# Nanobody edits at the surface of bacterial KhpA

The target is KhpA, a bacterial RNA-binding protein, and the sequence used may represent one domain of it.

Target sequence: MTTTSSGLVTMLETLVKAFVDHPDSVQASEGSRLDALVVELKVDPEDLGRVIGRQGRTARALRTLVGLAGQKTGKRIILQILE

Starting nanobody (VHH): QVQLQESGGGLVQAGGSLRLSCAASGSVSKDDEYGWYRQAPGKQRELLASIDGSGSTLYADSVKDRFTISRDNAKNTVYLQINSLKPEDTAVYYCNSLKPLSAVIALAYWGQGTQVTVSS

Co-folded model of the target and the binder:
Amino acid sequence: MTTTSSGLVTMLETLVKAFVDHPDSVQASEGSRLDALVVELKVDPEDLGRVIGRQGRTARALRTLVGLAGQKTGKRIILQILE
Amino acid sequence: QVQLQESGGGLVQAGGSLRLSCAASGSVSKDDEYGWYRQAPGKQRELLASIDGSGSTLYADSVKDRFTISRDNAKNTVYLQINSLKPEDTAVYYCNSLKPLSAVIALAYWGQGTQVTVSS
């Protein structure tokens, strides 16, 4: 099943909200790039390490899911995290 | 953290040129990517040009013949030369940087913007 860009944004937002301490602060949106599909993700600063840390389960899950979406759709997909 | 400060905007007549500057400070790296965006009132922010750590550039079709992005790593500064300006180029111009964490995840930072106004 092919995921659209709006479906991917919603899925990633929902996933992140499920794993962070401040889910109400999570915002995901489609971003602009010329050569890639971009999801912009904003999180509470206290949750930033959970989302970007190499050793965090959430960060590892996000990298895996974004990578699989890229393989399946054939598009380069970039998750941009706003500080 | 990376801080970005745009400058070089102003009022210019149609047909004129400006050079916008974006000074980057903080934990900057030669591998960071930069982009220039603009946003006119009531419109979505649009990407104009980007430059990666190797100096490779991309341009939106709407501006590729008139705009040139460049970077000076010694000064941690990114430039956007904007030529042959038209009234429809009037907007706030923003600098953005991406610090790659992996092949698919990056940290993004934004400047506060510089106003460009093109009079007819």

The site spans strand residues of the target, including R33, E40 and I77 to L82, helical residues such as I52 and R63, and nearby loops. Both chains are numbered sequentially, so nanobody positions do not follow an antibody numbering scheme. All structures and binding outcomes here are computational estimates, and none has been measured.

In the starting model, the binder's CDR3 runs alongside a target strand, with V104, A106 and A108 forming backbone hydrogen bonds to the target's L79 and I81. The binder's L101, I105 and L107 add hydrophobic packing, while its framework and other loops reach the target around R33. Every edit is to the binder and is made on the running best, initially the starting design.

## The CDR3 strand and its flanks

Trial 1. Carrying A106F+L107F, written here as A106->F + L107->F, the binder is predicted to attach to the target less firmly. Beforehand, A106 pairs through its backbone with the target's L79 and I81, and L107 rests against the target's I52 and I81. The variant cannot be placed with confidence, so its contacts are unknown. Two rings on consecutive residues may be hard to accommodate, but neither edit is tested alone.

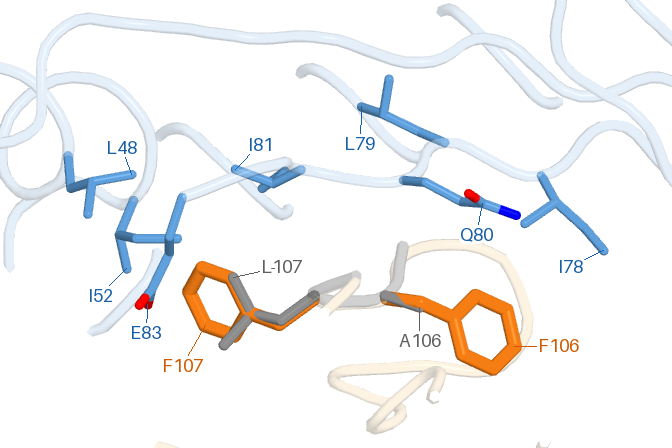
A106->F + L107->F near the target's I52, L79 and I81, with old side chains gray, new ones orange and target residues blue. In every panel, a dashed line is a polar contact in that particular model; the discussion ignores those that don't recur across predictions.

Trial 2. The S50->W + A106->I variant, set against the running best, is predicted to be a much weaker binder. S50, in CDR2, only grazes the target's R33, while A106 belongs to the paired strand. Tryptophan needs far more room than serine, and isoleucine branches close to the backbone. Either could disturb the fit, but no reliable pose emerges to distinguish them.

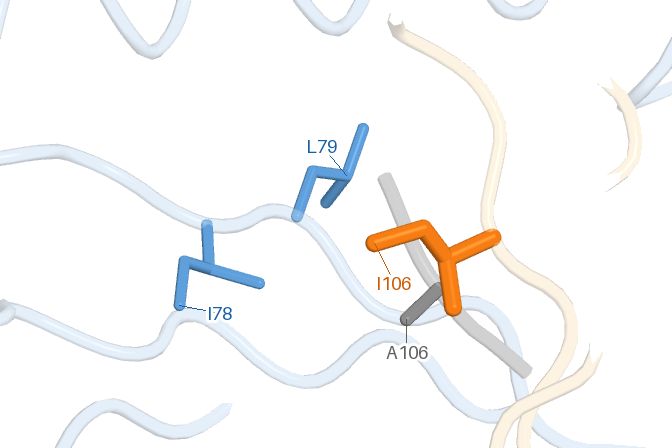
A106->I beside the target's I78 and L79.

Trial 3. On this prediction, A106->M + A108->F would make binding weaker. Both alanines hydrogen-bond through their backbones to the target's I81, and A106 also bonds to L79. Such bonds do not require alanine, although larger side chains must find space beside the strand. The variant's placement is uncertain, leaving the cause unresolved.

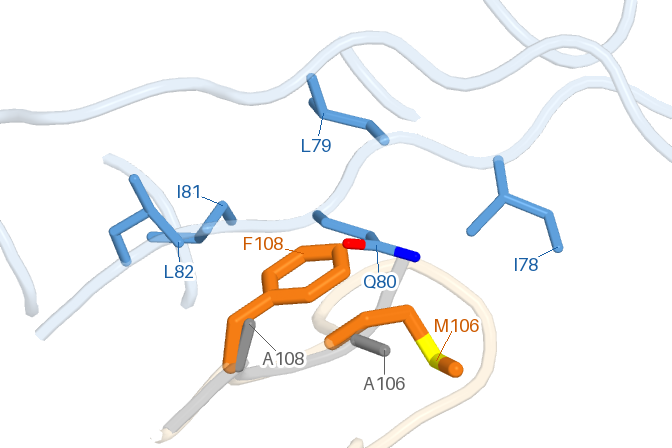
A108->F + A106->M near the target's I78 to L82, with the variant laid onto the earlier design's pose.

Trial 4. If S50->L + Y109->I is introduced, predicted binding is much poorer. In the running best, Y109 lies against the target's E83 and hydrogen-bonds to it, and S50 sits at the margin of the target's R33. Both edits replace a hydroxyl-bearing side chain with pure hydrocarbon beside a charged residue. That may suit the surface poorly, though the model offers no dependable pose.

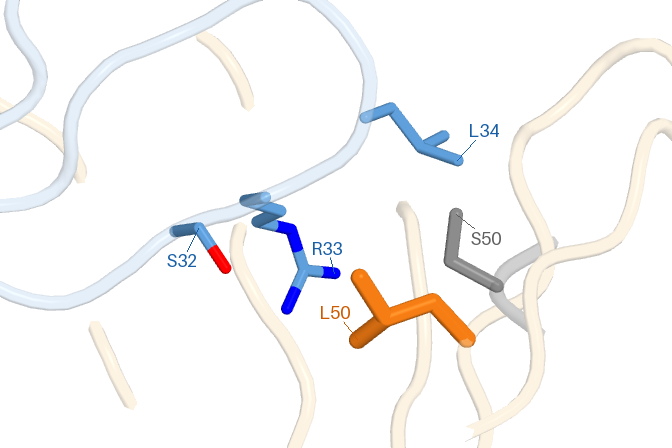
S50->L next to the target's S32, R33 and L34.

## The CDR3 approach to the helical face

Trial 5. Carrying L98->M + L101->F, the binder is expected to hold the target less firmly. The original L98 contacts the target's Q80, and L101 contacts its I52. Both replacements remain hydrophobic, so a poorer match of shape is plausible, but the variant has no trustworthy pose to confirm it. The starting design remains the running best.

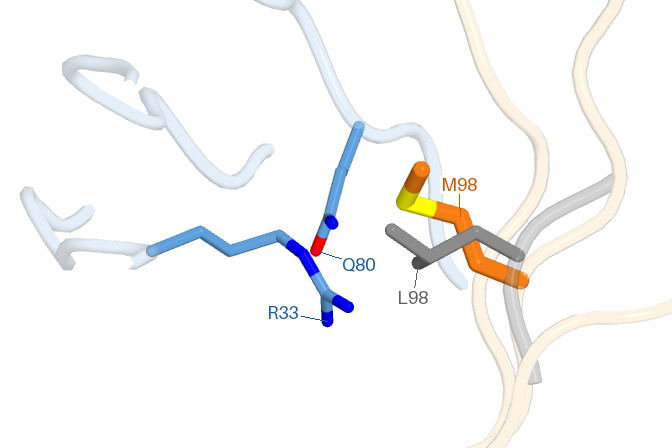
L98->M near the target's R33 and Q80.

Trial 6. The S102->M variant is predicted to be a far stronger binder than the running best. Serine scarcely reaches the target's R63, whereas methionine lies across its A59, R60 and R63. Arginine has a hydrocarbon stem beneath its charged tip, and a long, flexible, nonpolar side chain can cover that stem, which probably explains the gain.

Elsewhere, the binder's I105, L107 and A108 gain packing against the target's A59, L48 and L82, respectively. The salt bridge from the binder's R45 to the target's E40 disappears, as does packing of the binder's L58 and V104 on the target's D35 and V66. S102->M is carried forward.

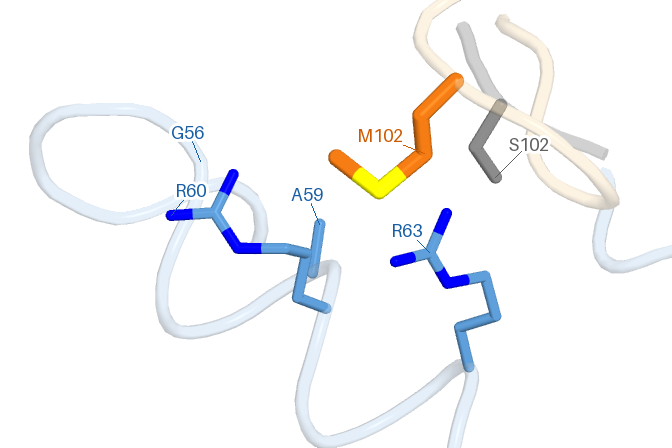
S102->M with the target's G56, A59, R60 and R63.

## CDR2 and the middle of CDR3

Trial 7. On this prediction, S50->R + L58->M would weaken binding. In the running best, S50 hydrogen-bonds to the target's R33, and L58 brushes its L34 and D35. M58 packs against L34, but R50 loses the hydrogen bond and makes only a glancing contact with L34. The target's R33 also loses its salt bridge with the binder's E33 and its packing with the binder's L47. Bringing another positive charge near R33 may be responsible, although the edits are not separated.

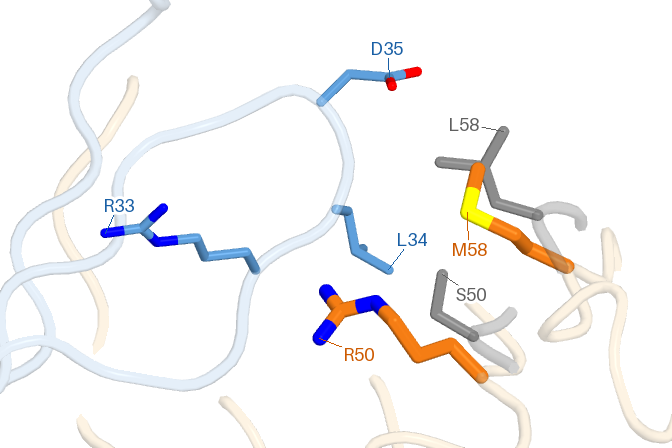
L58->M + S50->R near the target's R33, L34 and D35.

Trial 8. If L101->P is made, modelled binding is much poorer. Leucine here packs against the target's I52, and the proline variant has no credible pose. Proline shortens the hydrophobic reach, removes the backbone NH and restricts the loop's shape. This single edit shows that the position is sensitive, without showing which effect matters most.

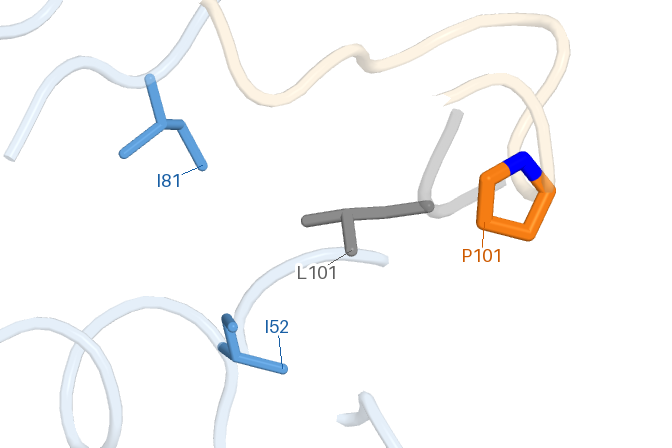
L101->P near the target's I52 and I81, with the variant laid onto the earlier design's pose.

Trial 9. Carrying L58->F + I105->F, the binder is predicted to attach much less firmly. L58 is peripheral, but I105 sits between the target's helix and strand, touching A59, R63, L79 and I81. A rigid ring may fit that space less well than isoleucine does. This remains an inference, since the variant's pose is unreliable and position 58 also changes.

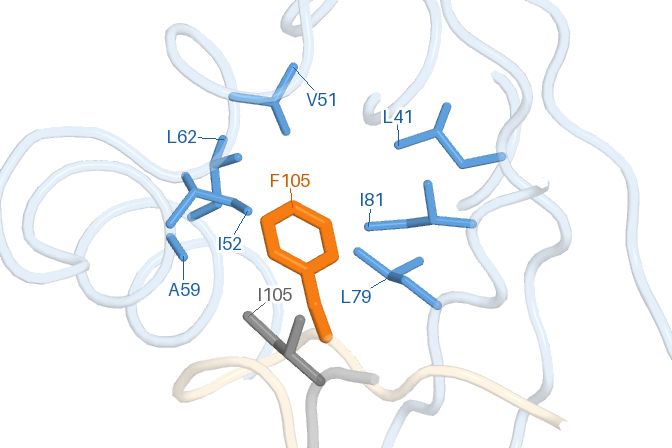
I105->F among target residues including I52, A59, L62, L79 and I81.

Trial 10. The L58->I variant, set against the running best, is computed to be a roughly equivalent binder. Isoleucine packs against the target's L34, where leucine only skims L34 and D35. The added contact brings no clear benefit, which suggests that hydrocarbon shape at this edge matters little. The running best keeps L58.

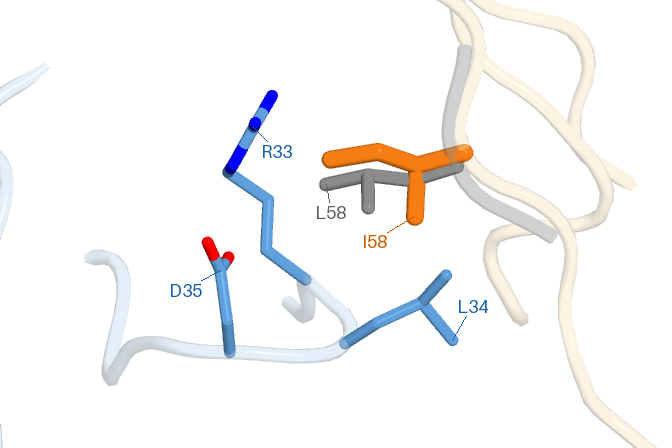
L58->I beside the target's R33, L34 and D35.

Trial 11. On this prediction, A103->L would make binding weaker. Alanine and leucine both make only marginal contact with the target's R63, so the contacts do not explain the decline. Added hydrophobic bulk helps at neighboring position 102, but here it finds no new surface to cover.

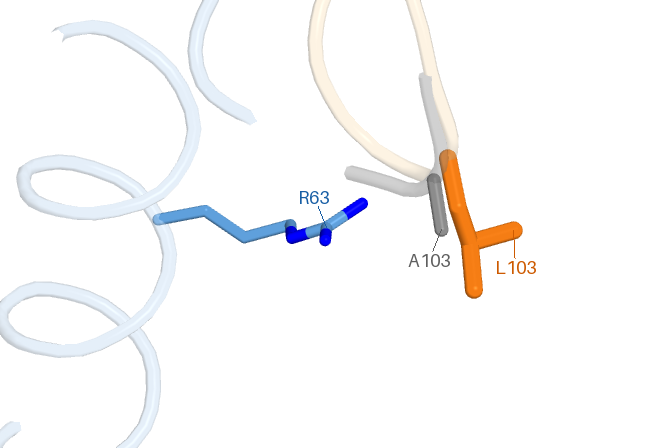
A103->L near the target's R63.

Trial 12. If S50->T + Y109->D is introduced, binding is expected to be much poorer. The original S50 and Y109 hydrogen-bond to the target's R33 and E83, respectively. Threonine retains a hydroxyl but adds a branch, while aspartate brings a negative charge toward E83. Repulsion is a reasonable suspicion, but no pose is secure enough to test it.

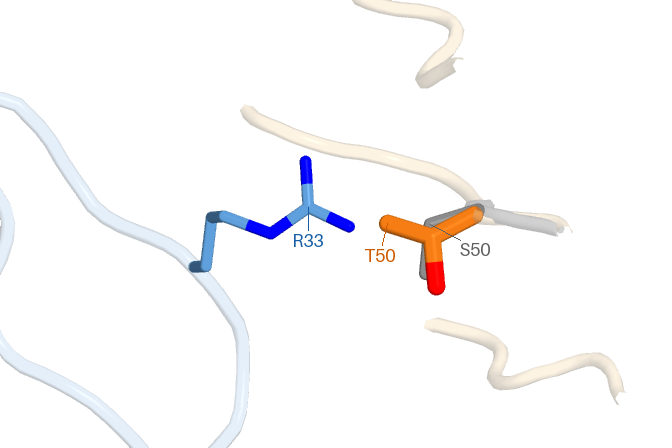
S50->T near the target's R33, with the variant laid onto the earlier design's pose.

Trial 13. Carrying L98->P + I105->L, the binder is predicted to grip the target far less firmly. L98 ordinarily lies against the target's Q80, and I105 bridges its helix and strand. Proline could distort the base of CDR3, and leucine moves the branch point of a closely packed side chain. The complex is not confidently modelled, so the loss belongs to the pair. The running best still differs from the start only by S102->M.

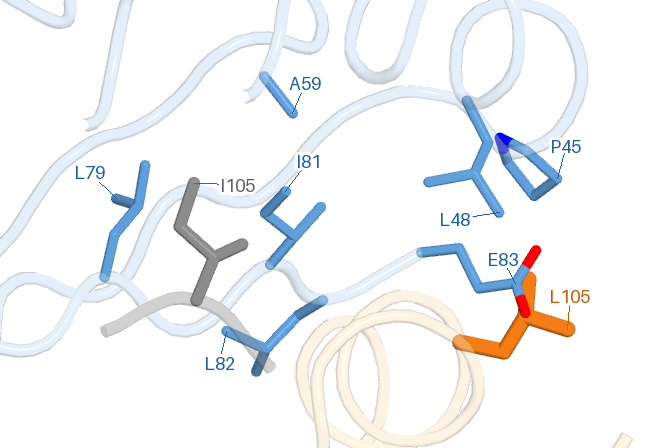
I105->L near the target's A59, L79 and I81, with the variant laid onto the earlier design's pose.

## The strand pairing and neighboring charges

Trial 14. The L58->K + A106->Y variant is predicted to be a stronger binder than the running best. K58 turns a faint contact into a salt bridge with the target's D35. Y106 keeps the backbone bonds to the target's L79 and I81 and adds packing against its I78. Either change could supply the gain. Position 106 evidently can hold a large side chain, so size alone does not account for trials 1 to 3. Both edits are carried forward.

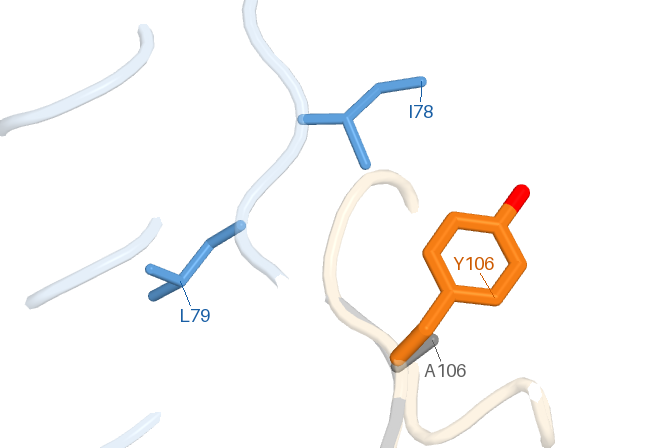
A106->Y beside the target's I78 and L79.

Trial 15. On this prediction, V104->N + Y109->R would strengthen binding. Position 104 trades packing on the target's R63 for a hydrogen bond to its R76, a suitable partner for asparagine's amide oxygen, and retains the backbone bond to L79. R109 loses tyrosine's packing and hydrogen bond with the target's E83 and only grazes it. The opposite charges might still help, but no salt bridge is seen.

The binder's K58 exchanges its salt bridge with the target's D35 for packing on L34. The binder's M102 leaves the target's A59 and R63 and gains G56, while the binder's L107 gains the target's E83. With so much shifting, neither edit can take sole credit. Both are carried forward.

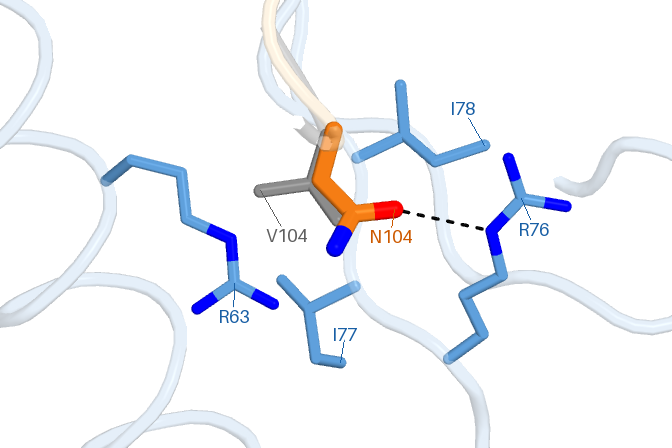
V104->N with the target's R63, R76, I77 and I78.

Trial 16. If N104->Y + L107->F is made, predicted binding is much poorer. Y104 keeps the backbone bond to the target's L79 but gives up the hydrogen bond to R76 and packs on R63. F107 adds the target's I52 to the I81 and E83 contacts that leucine makes. The binder's K58 and M102 return to their earlier partners, and its W110 loses a hydrogen bond to the target's E40. The lost polar contacts may outweigh the added packing. L107->F also features in the loss in trial 1, but is never isolated.

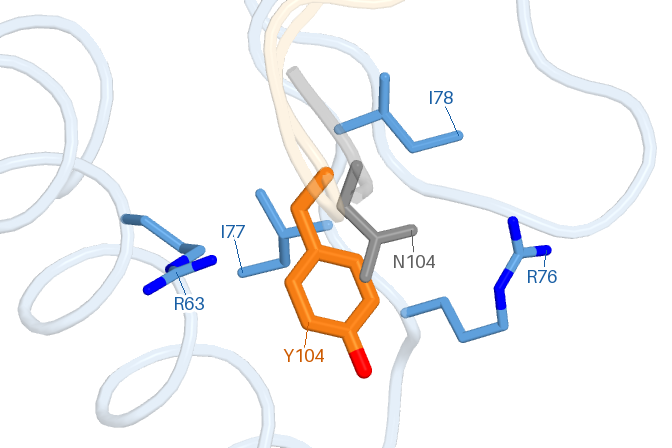
N104->Y with the target's R63, R76, I77 and I78.

## The interface as a whole

The best design overall comes from trial 15 and carries L58->K + S102->M + V104->N + A106->Y + Y109->R. It is predicted to bind far more strongly than the starting design, with a confidently modelled interface.

Final sequence: QVQLQESGGGLVQAGGSLRLSCAASGSVSKDDEYGWYRQAPGKQRELLASIDGSGSTKYADSVKDRFTISRDNAKNTVYLQINSLKPEDTAVYYCNSLKPLMANIYLARWGQGTQVTVSS

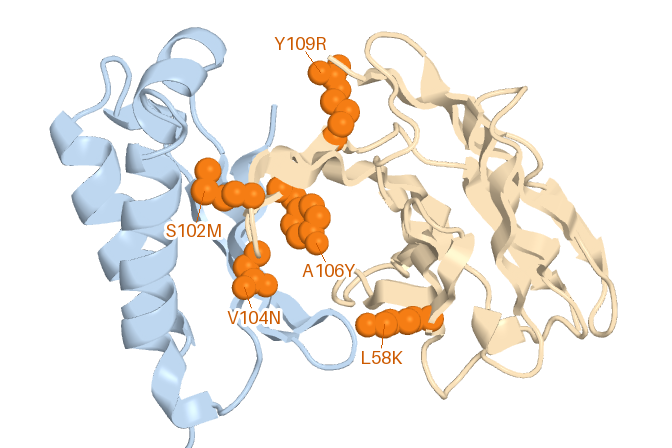
The whole final complex, with the target pale blue, the binder pale orange and side chains that differ from the start as orange spheres.

The predictions favor a CDR3 whose backbone, at positions 104, 106 and 108, pairs with the target's L79, I81 and E83. Around that strand, they favor the binder's aliphatic L98, L101, I105 and L107, which respectively meet the target's Q80, I52, A59 with R63, and I81. The clearest single gain is a long, flexible, nonpolar side chain at binder position 102, reaching the target's R60. A small polar residue at 104 toward the target's R76 and tyrosine at 106 over its I78 are supported only in paired edits, as are K58 and R109. The binder's K58 ends near the like-charged R76 of the target, so its salt bridge to D35 should not be assumed.

The predictions disfavor proline at binder position 101 and leucine in place of A103. With less certainty, because the edits come in pairs, they also argue against replacing the binder's S50, L98 or I105, placing phenylalanine at 107 or 108, or pointing an acidic side chain from 109 toward the target's E83.